# Reading a minibinder interface on a type I deoxyribonuclease

The target is a type I site-specific deoxyribonuclease from Lactobacillales, or possibly one domain of it: MLELSFEKEVVKTLTTGSNQWVERKDLYGATPNQLWANFRDKLNNNNYAKLQGHPLTDTEFNQVKRAIEVPTPYEAAKLLAAENGIGKVEGERDDAKLGTVTLKLFWKADVAGGKSSYEVVRQAVRPRLAGTQDVNPDRRFDVTLLINGLPLIQFD

The starting design is a 63-residue minibinder: RRMRFRGAEGLPPEEQLRRAKAFMRSQGLNPDAEEFPPNPFYAVLKLVLEFHDDEMEELRRAQ

The site combines an exposed strand edge with a largely hydrophobic surface. The binder's first strand and the loop after it form backbone hydrogen bonds with target L152, Q154 and D156. Its first helix lies against target N84, G85 and L152, while its second covers target V10, L14, W21 and Y118.

All structures and binding effects here are computed, and none has been measured. Each mutant is built on and compared with the current lead, initially the starting design. Target residues are always labelled as such; the others belong to the binder.

## The second helix and its neighbours

Q: Should I prioritize Q27M+P40F when choosing which binders to make?

A: No, deprioritize it; predicted binding falls. Q27 hydrogen-bonds to the backbone of target G85, and P40 nestles against target Q20, W21 and Y118. Methionine cannot donate that hydrogen bond, and phenylalanine needs more room than proline. Either could matter, but the mutant has no reliable bound structure to inspect.

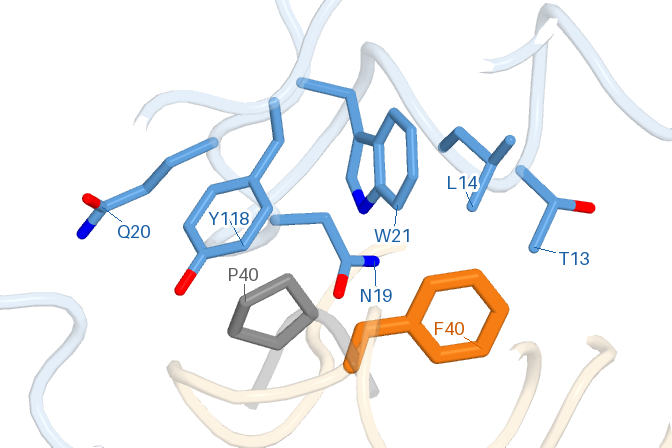
P40F near target Q20, W21 and Y118, with the old side chain in gray, the new one in orange and target residues in blue. These views use one predicted model apiece and draw its polar contacts as dashes; the text follows the consensus of the predictions, so the two can differ.

Q: Does F41Y strengthen how the binder holds onto the target?

A: No, modelled binding gets weaker. F41 touches target V111, Y118 and I147. Tyrosine adds only a hydroxyl, which may be hard to accommodate in this mostly nonpolar spot, though the mutant's placement is too uncertain to confirm it.

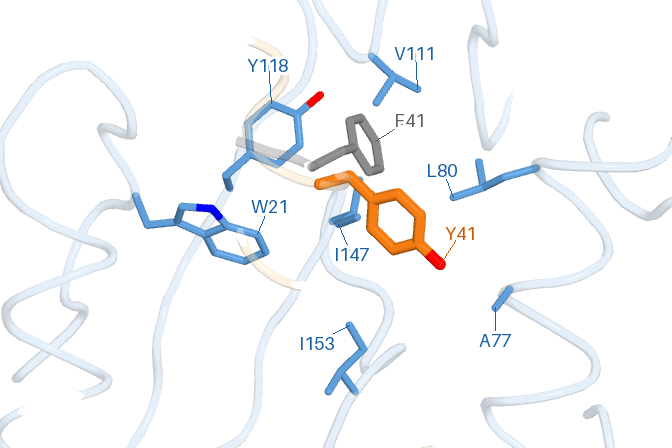
F41Y among target V111, Y118 and I147.

Q: Does F5Y+A43I retain less affinity than the current lead?

A: Yes, it is predicted to retain less. F5 rests on target I153, and A43 on target N19. One edit adds polarity at a hydrophobic contact and the other adds branched bulk beside a loop. The new contacts are unclear, and the two effects cannot be separated.

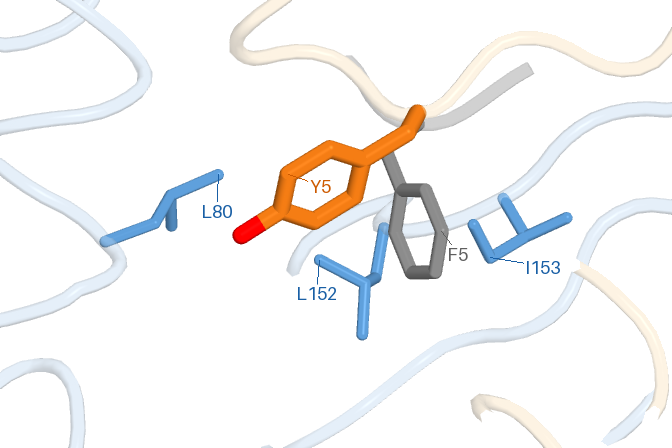
F5Y beside target L80, L152 and I153.

Q: Which direction does binding move with F41L?

A: Upward in the prediction, and this mutant becomes the current lead. Leucine keeps the contact with target Y118 but gives up target V111 and I147. Elsewhere, F23 picks up target I147, R6 reaches target Y74 and A77, and E9 no longer sits near the like charge of target D156. The smaller side chain may let the whole binder settle more comfortably.

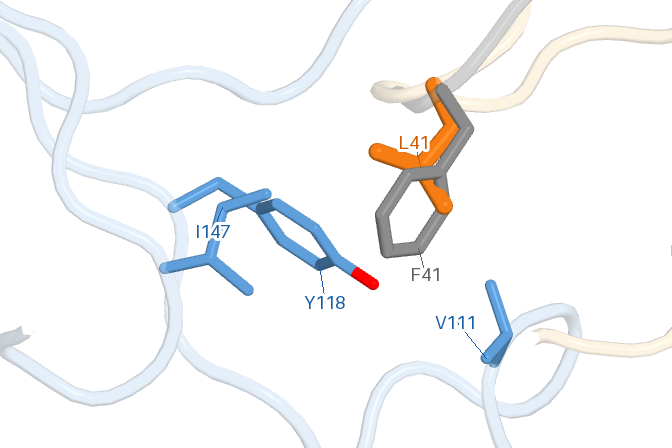
F41L with target V111, Y118 and I147.

Q: Would N39V+F51V be a step backward for this binder?

A: Yes, computed binding worsens sharply, with no dependable bound arrangement. N39 only grazes the target, while F51 lies against target F6 and F155. Valine would fill less of that aromatic patch, but the loss could also come from position 39.

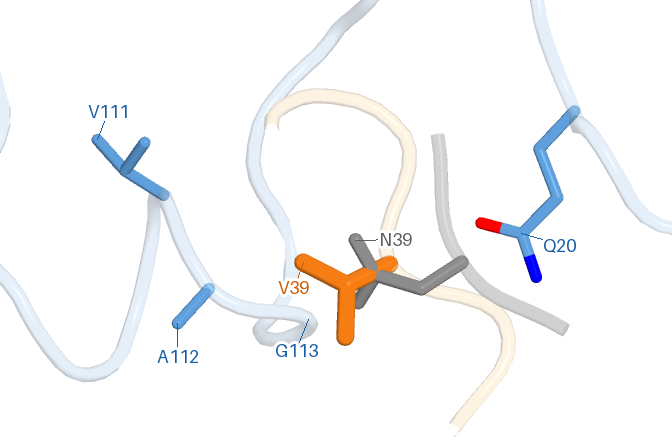
N39V near target Q20, V111 and A112.

Q: Should R2Y+A43M be a priority to make?

A: No, expected binding falls. Y2 keeps the backbone hydrogen bond to target D156, and M43 touches target N19 just as alanine does. These contacts do not explain the drop.

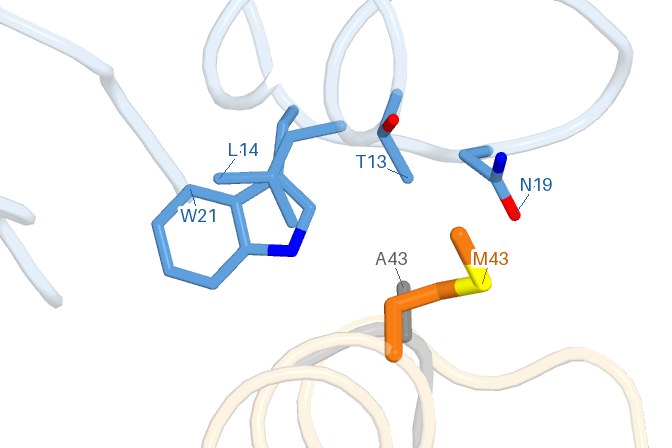
A43M near target L14, N19 and W21.

## Along the second helix, from its entrance

Q: Does P40I strengthen the binder's hold?

A: No, predicted binding gets much weaker, and the mutant cannot be placed with confidence. P40 begins the second helix, where its backbone hydrogen-bonds to target W21. Proline's ring restricts the backbone, so it may hold that bond in position in a way isoleucine cannot.

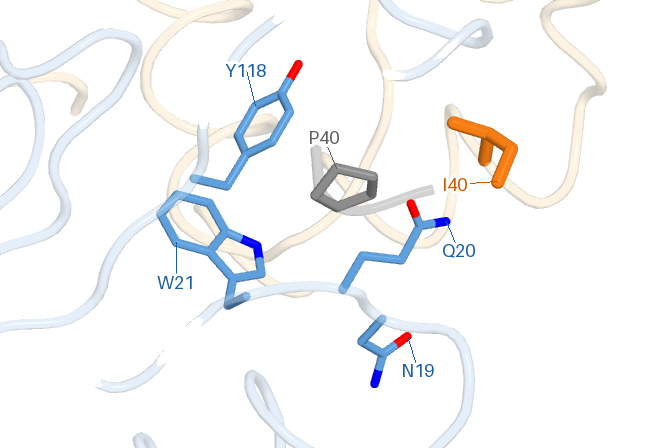
P40I laid onto the earlier design's pose, beside target N19, Q20, W21 and Y118.

Q: Does the N39L mutant retain less affinity than the current lead?

A: Yes, far less in the model, which finds no trustworthy complex. N39 merely brushes target S18, N19, Q20 and A112, so its role may be structural. A short polar side chain just before a helix can cap it by accepting a hydrogen bond from an exposed backbone amide. Leucine cannot.

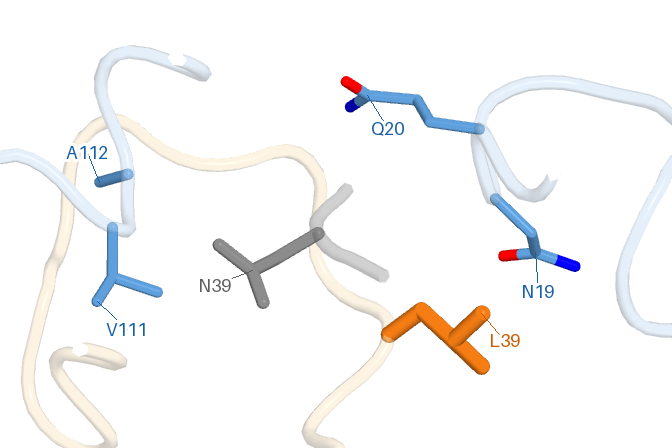
N39L overlaid on the earlier design's pose, near target N19, Q20, V111 and A112.

Q: Which way does binding move with R4D+L41R?

A: Steeply downward in the prediction, leaving the bound geometry unresolved. R4 forms a salt bridge with target D156, which aspartate would replace with a like-charge pairing. Meanwhile, a bulky charged group replaces the leucine against target Y118. Either edit could be responsible.

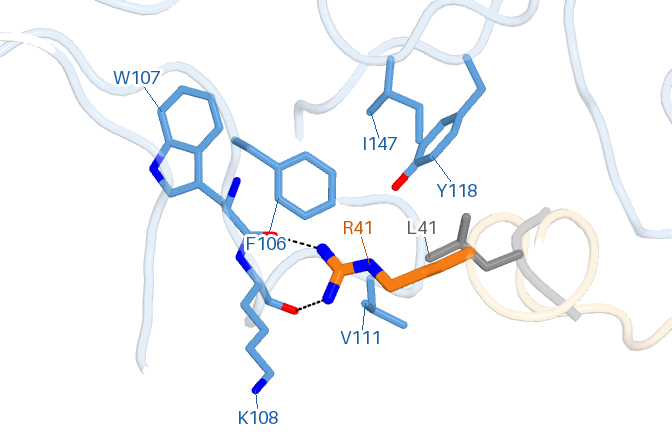
L41R among target F106, W107, K108 and Y118.

Q: Would L47V be a step backward?

A: No, computed binding more or less stands still, so the current lead keeps L47. Valine trades target L14 for target V10 and F155, and R6 gains a hydrogen bond to the backbone of target P151. One hydrophobic contact seems able to substitute for another here.

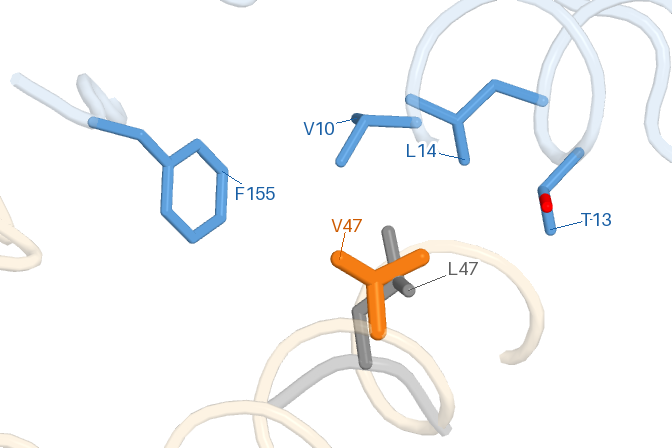
L47V with target V10, L14 and F155.

Q: Should I put P40M high on the list to make?

A: No, predicted binding falls a long way, and no convincing complex emerges. Methionine is flexible and unbranched, yet fares as isoleucine does. Hydrophobicity alone appears insufficient to replace proline against target W21 and Y118.

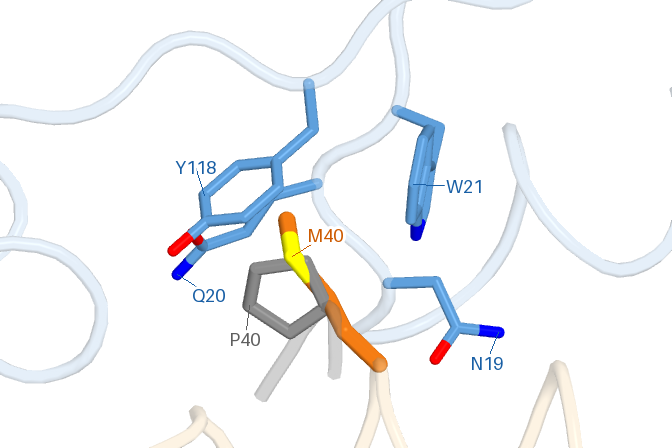
P40M beside target N19, Q20, W21 and Y118.

## The strand edge and the surface around target W21

Q: Does R4K+M24F strengthen the hold on the target?

A: Yes, modelled binding strengthens greatly, and both edits join the current lead. M24 has no steady target contact, whereas F24 reaches target I153. K4 keeps the backbone bond to target Q154, but loses the salt bridge and sits near positively charged target R126. F5 gains target L80, and R6 shifts from target Y74, A77 and K78 to target L150 and P151. Added hydrophobic packing is a plausible explanation, although neither edit is tested alone.

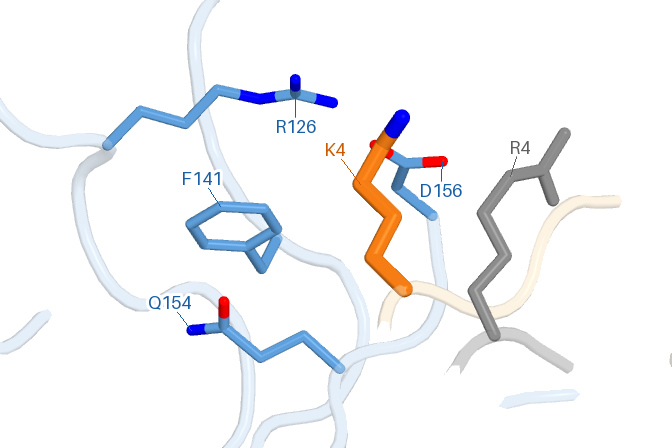
R4K near target R126, Q154 and D156.

Q: Does N39T+V44A retain less affinity than the current lead?

A: No, it is predicted to hold more, and both edits carry forward. T39 has little contact with the target but, like asparagine, can cap a helix. A44 keeps target W21 and lets go of target L145. P38, P40 and L47 gain contacts with target S18, N19 and V10, respectively, suggesting that the pair lets the helix seat more closely.

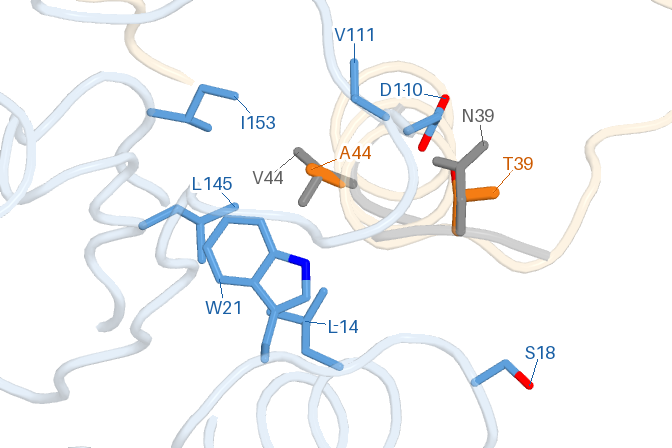
N39T+V44A with target S18, W21, L145 and I153.

Q: Which direction does binding take with T39L+P40Y?

A: Far downward, according to the model, which cannot settle on a placement. The pair removes both the possible helix cap and the proline resting on target N19, Q20, W21 and Y118. The result agrees with the earlier single edits at these positions.

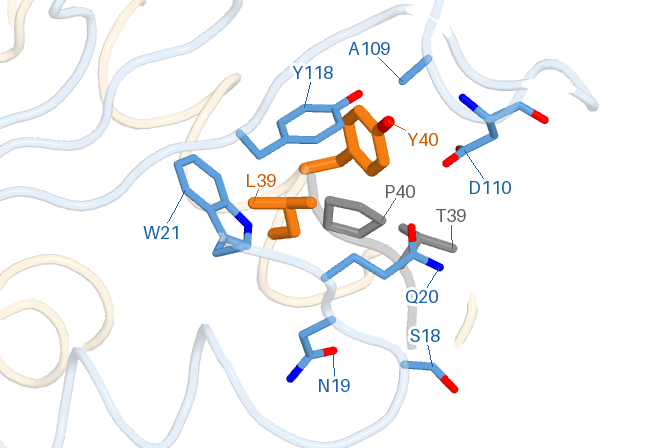
T39L+P40Y laid onto the earlier design's pose, near target S18, N19, W21 and Y118.

Q: Would R2Y+P40F set this binder back?

A: Yes, expected binding worsens greatly, and the new contacts are uncertain. Tyrosine would remove the like-charge pairing of R2 with target R139. Any benefit is outweighed, plausibly by losing proline's fit against target W21.

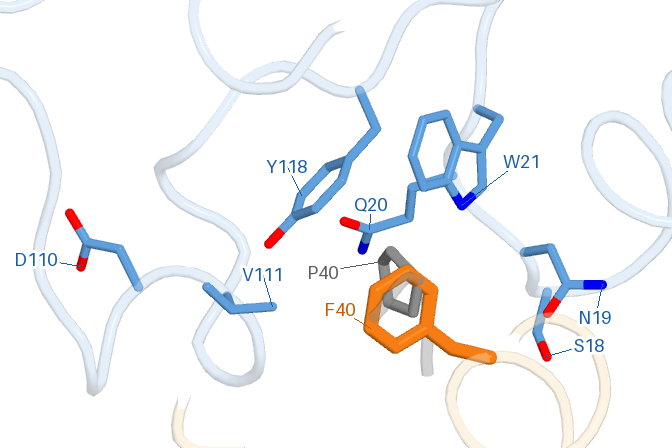
P40F beside target N19, Q20, W21 and Y118.

## The first helix and the flanking surfaces

Q: Should I prioritize R19V+P40V?

A: No, predicted binding drops sharply, with no reliable docking. R19 lies along target P73 and A77 and hydrogen-bonds to the backbone of the former. Valine lacks that reach and polarity, but replacing P40 could account for the drop by itself.

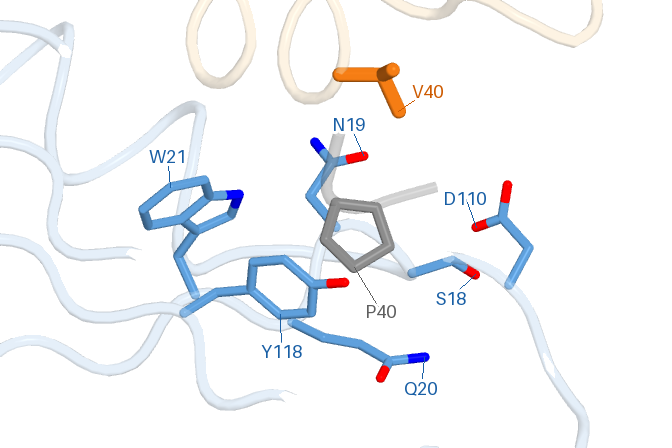
P40V overlaid on the earlier design's pose, with target N19, Q20, W21 and Y118.

Q: Does R1W+S26Y tighten the binder's grip?

A: No, computed binding gets much weaker. R1 touches target F6, while tryptophan also spreads over target E3, E7, D142 and F155. Position 26 moves from target A81 to target G85. Q27 exchanges its hydrogen bond to target G85 for a backbone bond to target A109, and F5 and R6 lose target L80 and L150. The large rings may gain contacts at the edges by disturbing the centre.

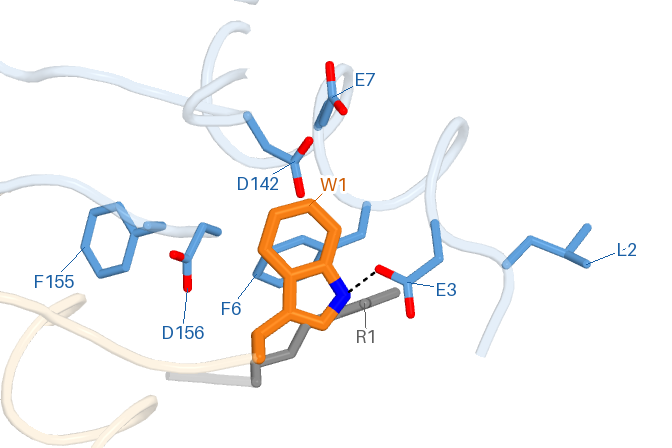
R1W among target E3, F6, E7, D142 and F155.

Q: Does L41F+L47F keep less affinity than the current lead?

A: Yes, it is predicted to keep far less. F41 adds target A109 and I147, while F47 swaps target L14 for target F6. Although R1 gains a salt bridge to target D142, F23 loses target I147, Q27 its bond to target G85, and P38 target S18. This echoes F41L in reverse and suggests that F41 competes with F23, though L47F may contribute.

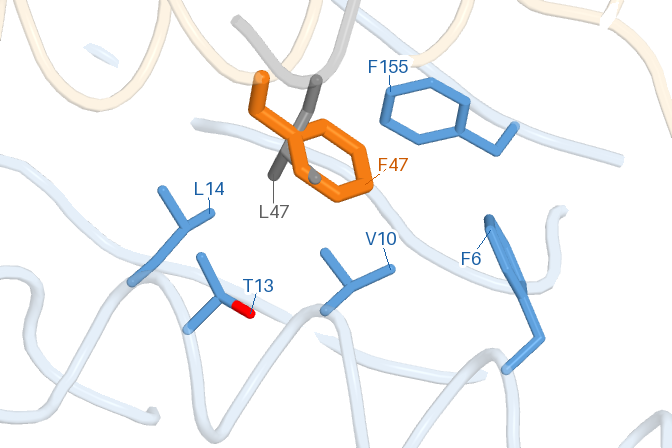
L47F with target F6, V10, L14 and F155.

Q: Where does binding move with S26F+L41K?

A: Nowhere much; the prediction stays about flat, and the current lead stands. K41 still touches target Y118 and adds hydrogen bonds to the backbone of target W107 and K108, plus contact with target D110. F26 moves from target A81 onto target G85, to which Q27 loses its hydrogen bond. Gains and losses may cancel.

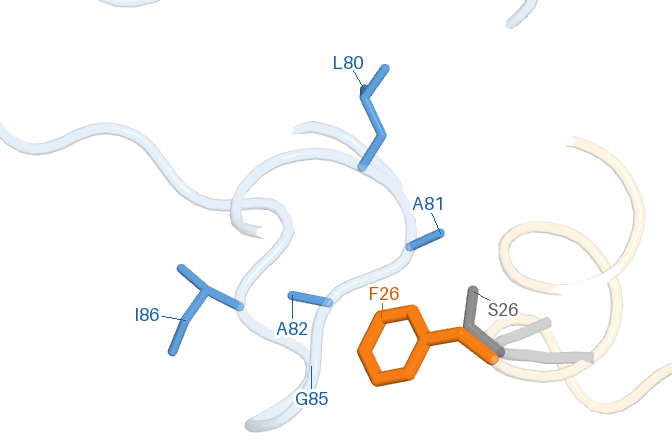
S26F near target A81, A82 and G85.

## What this target wants from a binder

The best design carries R4K+M24F+N39T+F41L+V44A and is predicted to bind far better than the start: RRMKFRGAEGLPPEEQLRRAKAFFRSQGLNPDAEEFPPTPLYAALKLVLEFHDDEMEELRRAQ

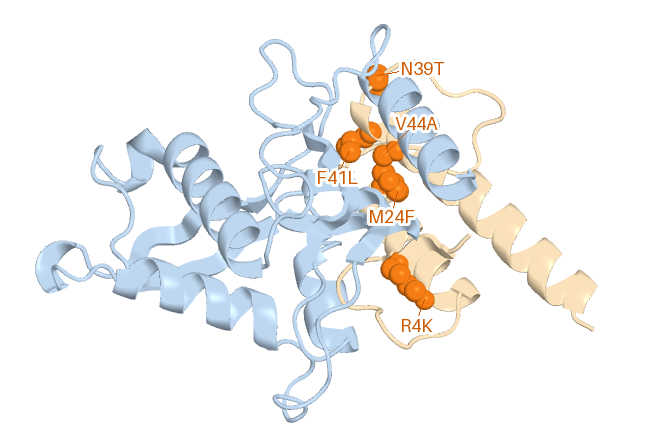
The final complex, with the target in pale blue, the binder in pale orange and side chains that differ from the start as orange spheres.

The predictions favor backbone pairing from binder positions 2, 4 and 6 to target D156, Q154 and L152, supported by hydrophobic side chains. In the best design, F5, F23 and F24 cover the surface around target L152 and I153, while M3, L47, V48 and F51 gather around target F155. R19 and Q27 add hydrogen bonds to the target's backbone.

The clearest preference is at the entrance to the second helix: a short polar residue, asparagine or threonine, at 39 and proline at 40. Further along, modest side chains are favored. Leucine beats phenylalanine at 41, where lysine is also tolerated alongside S26F. Alanine suits 44 in combination with T39, and leucine or valine serves at 47.

The predictions argue against replacing P40, putting a nonpolar residue at 39 or placing an aromatic ring at 41. They also caution against bulk that wins local contacts while displacing those elsewhere in the interface.